# Side-chain swaps in a nanobody against a DUF7673 family protein

An arginine projected from a helix of the target, its positive charge set beside a patch of leucine, proline and valine. That patch belonged to a DUF7673 family protein from Gammaproteobacteria, and the sequence used may be just one domain. All structures and binding outcomes here were predictions, with no experimental measurement behind them.

Target sequence: ADPIEQDDTQWQRTRAAREAAGLPALVRLFEVAQTHGGQAATVRRFLLGLYNGHAWPMNLNDLRGLDGSTQADVLAVLAMDMSPRREIHHYVAGAEALLRTWGQRRTKKR

Starting nanobody: DVQLQASGGGSVQAGGSLRLSCVASQNLPENALMGWYRQVPGSQRERVALILGDVTDYAGSVEGRFTISRDNAKNSIYLQMNNLKPEDSAVYYCRAQLDREYWGQGTQVTVSS

Folding the sequences together gives this model.
């Protein structure tokens, strides 16, 4: 194949690989975000930042508090979301409603 | 709202197989995140398998032995459990994530040595 065609194919393979790792990681992060564990709030902030970074900016230093497997999942989702086929809330049914609920809780601080 | 009905549990000897079923009361969209979880009394519920469209994910302890699948025409997901071990004994719950999360009532799996 010519160089231009090889570059397009390599880009498509890169994007596919990022999705293959990123979608299962996103699924796991949505699960963590719905738990009562200590990492849940940080994961919710991360997902909110991807959903709407203007409304809910993320302090990246907070990611240091996640365990290693959750950090690996965050990195896989970031890699996918840098050239995404969809917004992160379109991959999972009801994700936008969850994200908006989590955003309301942060806005309504006690 | 959506109701999930889990079935297929039972008692089996180690090395045996079981197939769990979970039927939803209505059609679910392709991007509904569905899955199976299990719980032993006194412990927190743990993830076993998740399915989102064609994407699957498994807990390490069951990978290679369990297979999650989805039949959209029947509004169902399944968990094929092969080479069962005593540590797989638990109540198994199915879950669907939609406007909120919905849980099935659970089905007991007991694996004897």
């Amino acid at each position: 194949a010519d160089p231009i065609e090889q570059d397009d194919t390599q880009w498509q393979r890169t994007r596919a690989a990022r999705e293959a790792a990123g979608l299962p990681a996103l699924v796991r992060l949505f699960e963590v975000a719905q738990t009562h564990g200590g990492q849940a709030a940080t994961v919710r902030r991360f997902l909110l930042g991807l959903y709407n970074g203007h409304a809910w900016p993320m302090n990246l230093n907070d990611l240091r508090g996640l365990d290693g497997s959750t950090q690996a999942d965050v990195l896989a989702v970031l890699a996918m979301d840098m050239s995404p086929r969809r917004e992160i809330h379109h991959y999972v049914a009801g994700a936008e409603a969850l994200l908006r609920t989590w955003g309301q809780r942060r806005t309504k601080k006690r | 709202d959506v109701q999930l009905q889990a079935s297929g549990g039972g008692s089996v000897q180690a090395g045996g197989s079981l197939r769990l079923s979970c039927v939803a009361s209505q059609n679910l969209p392709e991007n509904a995140l569905m899955g199976w979880y299990r719980q032993v009394p006194g412990s927190q519920r743990e993830r076993v398998a998740l399915i989102l469209g064609d994407v699957t994910d498994y807990a390490g302890s069951v990978e290679g032995r369990f297979t999650i699948s989805r039949d959209n025409a029947k509004n169902s997901i399944y968990l094929q459990m092969n080479n069962l071990k005593p540590e797989d004994s638990a109540v198994y719950y199915c879950r669907a994530q939609l406007d909120r999360e919905y849980w099935g009532q659970g089905t007991q799996v007991t694996v004897s040595s």

Numbering ran sequentially along each chain, without an antibody numbering scheme. In the starting model, the binder's CDR2 residues Leu50, Leu52 and Val55 lay across the target's Leu23, Pro24, Val27 and Val92. Binder Asp57 formed a salt bridge with the arginine, target Arg28, and framework Arg47 formed another with target Glu31. In CDR1, Asn31 made a backbone hydrogen bond to target Ala93.

Each trial altered the parent sequence, meaning the best design up to that point, and was compared with it.

## 1. V55L

Binder Val55 in CDR2, which rested against the target's helical Leu23 and Pro24, was lengthened to leucine. The modelled interaction got weaker, and the swap was dropped. The variant had no reliable pose, so it was unclear why a modestly larger hydrophobic side chain fared worse in this parent sequence.

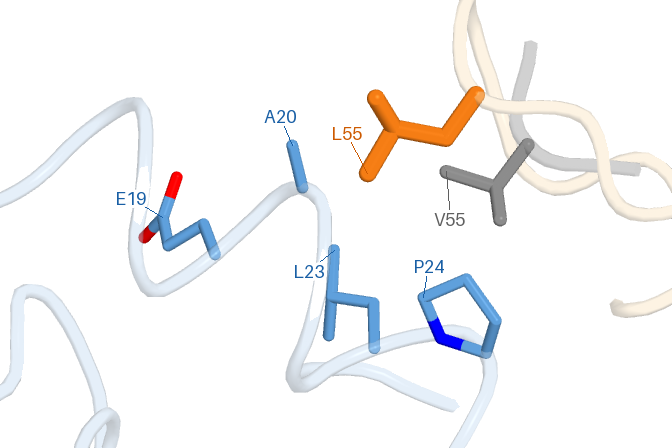
V55L near target Leu23 and Pro24, with the old side chain in gray, the new one in orange and target residues in blue. Throughout, dashed lines are the polar contacts of just the one model drawn; only those that persist from model to model count as bonds in the text.

## 2. D57W

Tryptophan replaced CDR2 Asp57, which had leaned on target Arg28 and paired with its charge. The result was a large predicted loss. No dependable placement emerged, but a bulky neutral ring cannot form a salt bridge, and losing that pairing was a plausible cause.

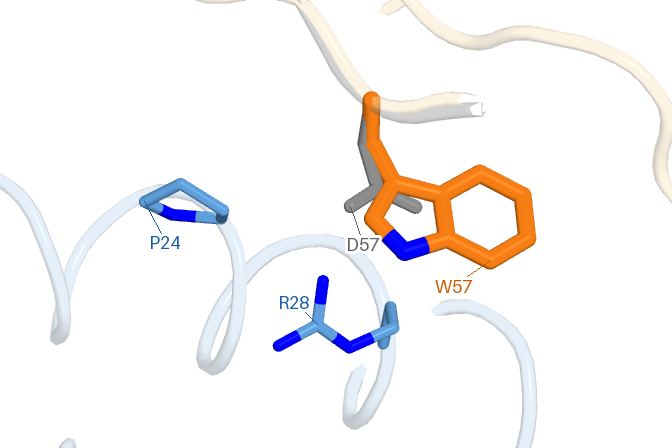
D57W beside target Pro24 and Arg28.

## 3. V55Y

This trial put tyrosine in place of binder Val55, next to target Leu23 and Pro24. It scored below the parent sequence in predicted binding. Its contacts could not be established, though the rigid ring may have been too large for the space valine occupied.

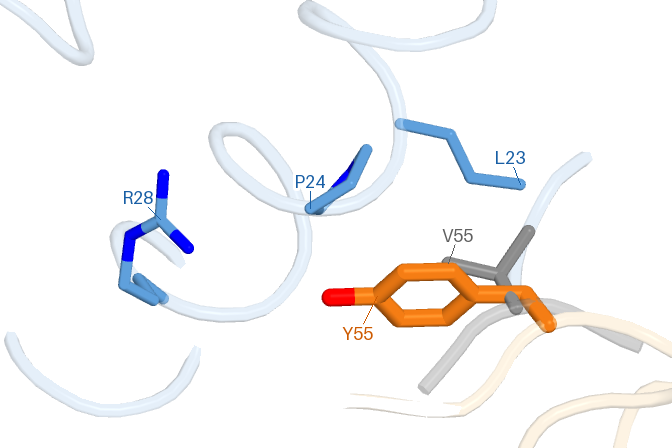
V55Y with target Leu23, Pro24 and Arg28.

## 4. P29S and Q97N

Binder Pro29 in CDR1, which had no consistent target contact, became serine. CDR3 Gln97, which grazed target Gln34 and Ala93, was shortened to asparagine. Together the swaps were predicted to weaken binding greatly. The pose was uncertain, and this trial could not separate a possibly looser CDR1 from the shorter reach at position 97.

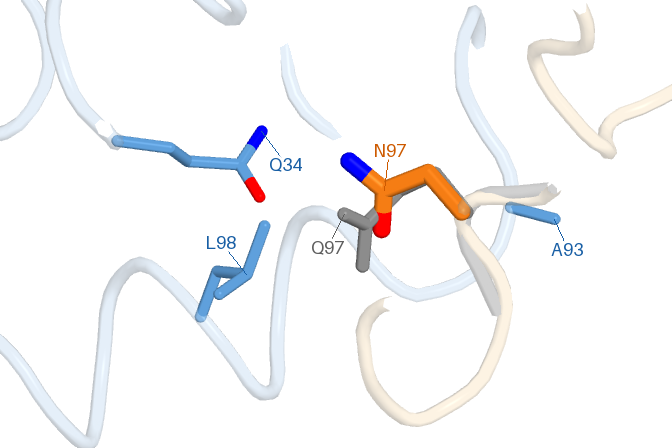
Q97N with target Gln34, Ala93 and Leu98.

## 5. D57S and R95I

Serine replaced binder Asp57, the salt-bridge partner of target Arg28, while isoleucine replaced CDR3 Arg95, which only brushed target Gln34. The modelled interaction became much weaker, with no trustworthy pose. As in trial 2, the acid facing Arg28 was gone, but the loss of Arg95 could also have been responsible.

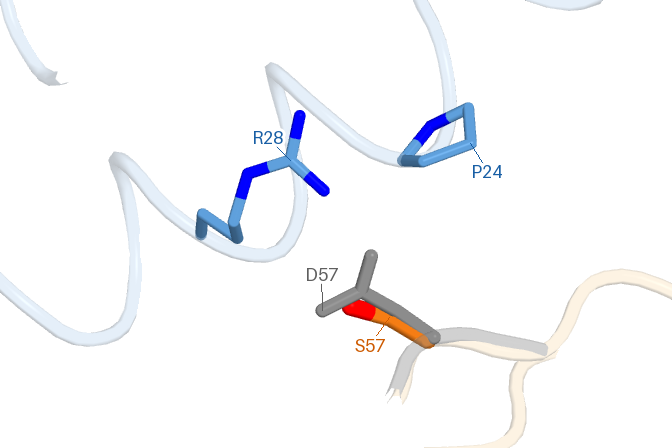
D57S near target Pro24 and Arg28.

## 6. A32P

Binder Ala32 in CDR1, in marginal contact with target Ala93, was swapped for proline. A large predicted loss followed, and the model could not place the variant with confidence. Proline restricts the backbone and lacks an amide hydrogen, so it may have distorted the loop where neighbouring Asn31 bonded to the target.

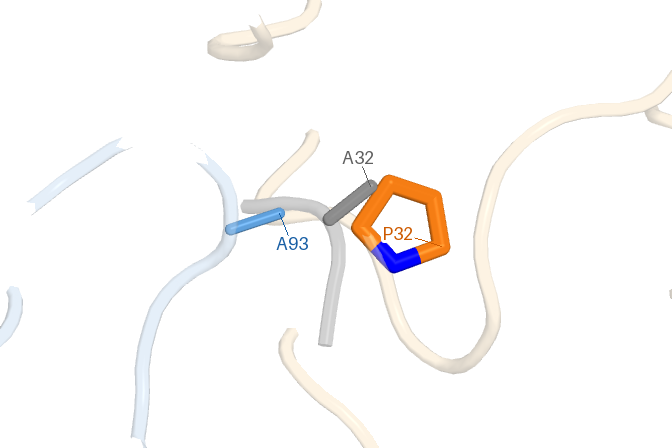
A32P beside target Ala93.

## 7. L52Q and L98M

CDR2 Leu52, which sat against target Val27 and Val92, became glutamine. CDR3 Leu98, at the fringe of target Ala93 and Gly94, became methionine. The pair scored far below the parent sequence in predicted binding and gave no settled pose. A polar amide between two valines seemed a poor match, although neither swap was tested alone.

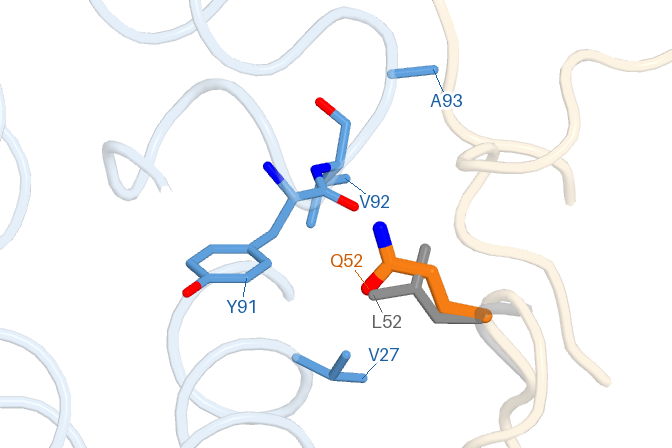
L52Q among target Val27, Tyr91, Val92 and Ala93.

## 8. R95P

Proline took the place of binder Arg95, whose contact with target Gln34 was faint. This was predicted to weaken binding sharply, and no reliable new contacts could be read. So light a contact hardly explained the loss. Proline may have disturbed the strand leading into CDR3, or the positive charge, also removed in trial 5, may have mattered.

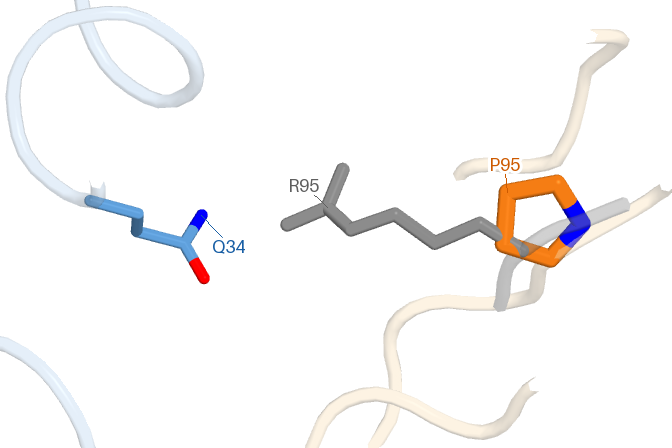
R95P near target Gln34.

## 9. V55F

Binder Val55, against target Leu23 and Pro24, was exchanged for phenylalanine. The modelled interaction weakened, and the pose was doubtful. Since phenylalanine is tyrosine without the hydroxyl, that polar group was unlikely to be the whole problem in trial 3. Size or shape seemed the better explanation.

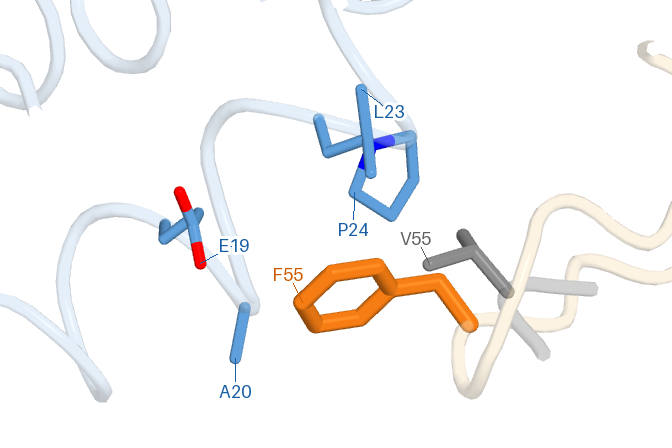
V55F with target Glu19, Ala20, Leu23 and Pro24.

## 10. L50D and L52I

Two CDR2 leucines changed: Leu50, which lay on target Val27, became aspartate, and Leu52, touching Val27 and Val92, became isoleucine. The predicted loss was large, and no convincing placement was found. An acid against a hydrophobic surface, close to target Glu31, was the likelier culprit, but isoleucine's different branching could not be cleared.

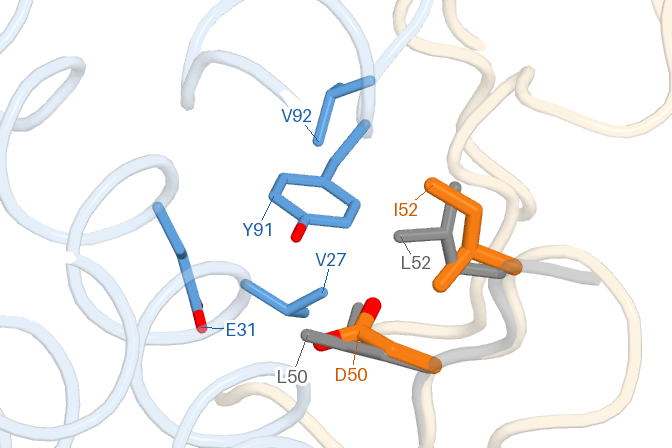
L50D and L52I facing target Val27, Glu31, Tyr91 and Val92.

## 11. Q97W and D99V

In CDR3, tryptophan replaced Gln97, which skimmed target Gln34 and Ala93, and valine replaced Asp99, which skimmed Gly94. The variant scored below the parent sequence in predicted binding. Both swaps added hydrophobic surface, yet no firm pose resulted, and the cost could not be assigned to either.

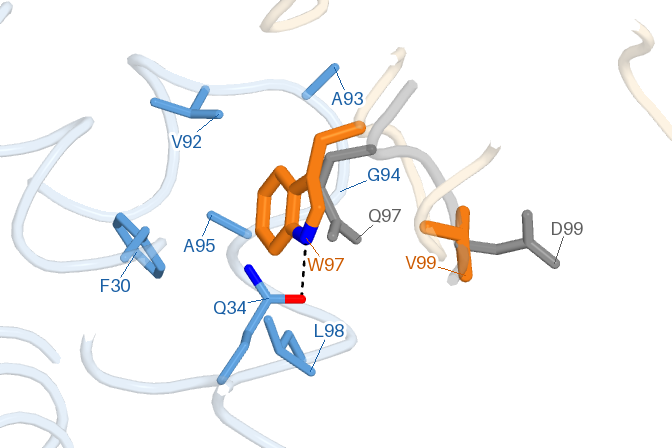
Q97W and D99V near target Phe30, Gln34, Ala93 and Gly94.

## 12. P29S

Here serine alone replaced binder Pro29, a residue with no lasting contact with the target. The modelled interaction got far weaker and the pose was unreliable. Contacts did not explain this, but proline's ring may have held CDR1 in a useful shape. This swap was enough to account for a large loss in trial 4, leaving the effect of Q97N unknown.

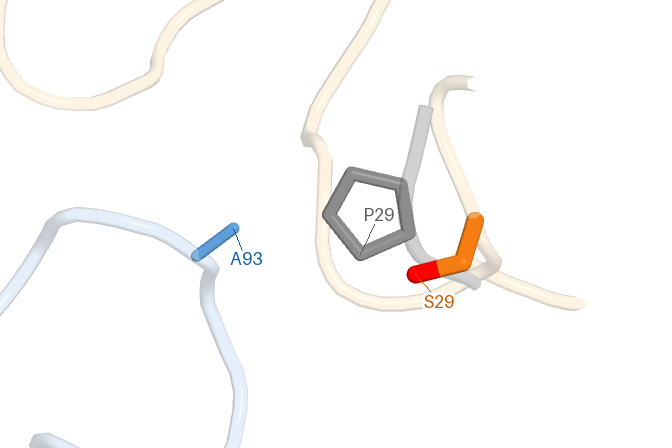
P29S with target Ala93.

## 13. L98V

CDR3 Leu98, lightly touching target Ala93 and Gly94, was trimmed to valine. This brought a large predicted gain, and the variant became the parent sequence.

Val98 itself only grazed target Gln34, too little to explain the gain. Elsewhere, however, binder Leu52 now also reached target Phe30, Val55 lay on Leu23 and Val27, and Gln97 pressed more fully against Gln34. The shorter, β-branched side chain may have reshaped CDR3 or relieved crowding, letting the whole nanobody sit differently.

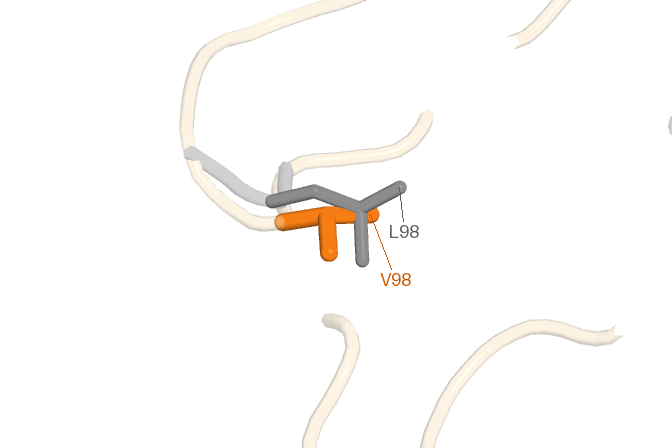
L98V, with no target residue close enough to be drawn.

## 14. L52F and V55L

In the parent sequence carrying Val98, binder Leu52 touched target Val27, Phe30 and Val92, while Val55 touched Leu23 and Val27. They became phenylalanine and leucine, respectively. The modelled interaction got stronger, and both swaps were carried forward.

Phe52 kept the same partners, and Leu55 retained its own while extending to target Tyr91 and Val92. The larger side chains probably filled the hydrophobic surface between helix and loop more completely. V55L alone had been a predicted loss in trial 1, so its value may have depended on Val98, on Phe52 or on both. Alternatively, Phe52 may have supplied the whole gain.

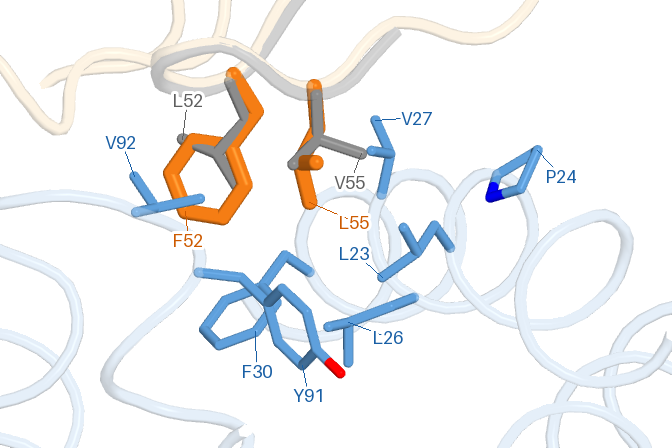
L52F and V55L against target Leu23, Val27, Phe30, Tyr91 and Val92.

## 15. L55W

Binder Leu55, nestled among target Leu23, Val27, Tyr91 and Val92, was enlarged to tryptophan. Predicted binding fell far below that of the parent sequence, and Leu55 stayed. No secure pose remained to inspect. Along with the earlier tyrosine and phenylalanine, the result suggested that this spot accommodated aromatic rings poorly.

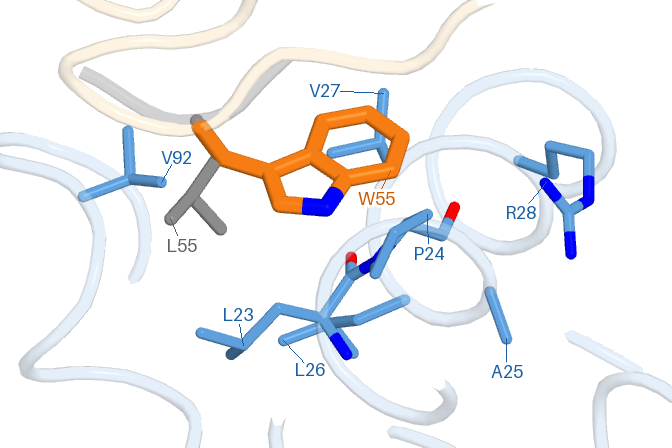
L55W near target Leu23, Pro24, Val27 and Val92.

## 16. Q97I

CDR3 Gln97, by now resting against target Gln34, was swapped for isoleucine. The change was predicted to strengthen binding and was kept. Ile97 lay against the same residue, so no new partner explained the gain. A compact, less flexible side chain may have fitted the hydrocarbon part of Gln34 better, without the cost of burying a polar amide.

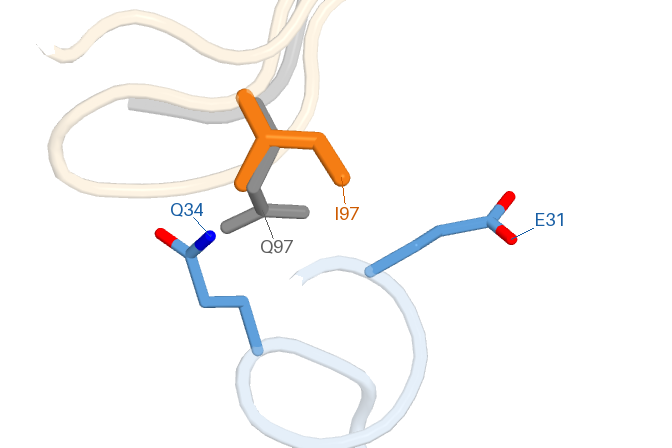
Q97I beside target Glu31 and Gln34.

## The best design

The design from trial 16 was the best overall, carrying L52F, V55L, Q97I and L98V. It scored far above the starting nanobody in predicted binding, and its interface was modelled with confidence.

Final nanobody: DVQLQASGGGSVQAGGSLRLSCVASQNLPENALMGWYRQVPGSQRERVALIFGDLTDYAGSVEGRFTISRDNAKNSIYLQMNNLKPEDSAVYYCRAIVDREYWGQGTQVTVSS

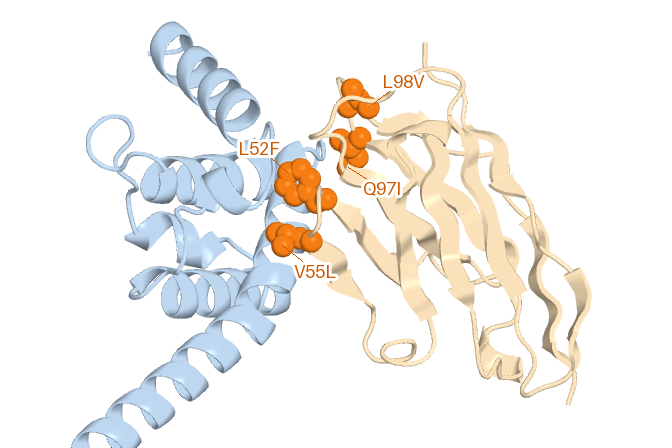
The whole final complex, with the target in pale blue, the binder in pale orange and side chains that differ from the start as orange spheres.

## What the predictions favored

The predictions favored hydrophobic CDR2 side chains over the target's Leu23, Val27, Phe30 and Val92: leucine at binder position 50, phenylalanine at 52 and, in that company, leucine at 55. In CDR3 they favored compact, branched residues, with Ile97 against target Gln34 and Val98 probably acting indirectly.

Complementary charges bordered this core. Binder Asp57 paired with target Arg28, while target Glu31 took a salt bridge from Arg95 and a hydrogen bond from framework Tyr37. Binder Arg47 ended up near the like charge of Arg28, a possible liability that went untested. In CDR1, Leu33 lay on target Phe30 and Glu31, Glu30 met Ala93, and Asn31 hydrogen-bonded to the backbone of Gly94.

The models argued against aromatic rings at binder position 55, giving up the acid at 57, replacing Pro29 with serine, and introducing proline at 32 or 95. Polar or charged residues at 50 and 52 also looked unfavorable, though that evidence came only from paired swaps.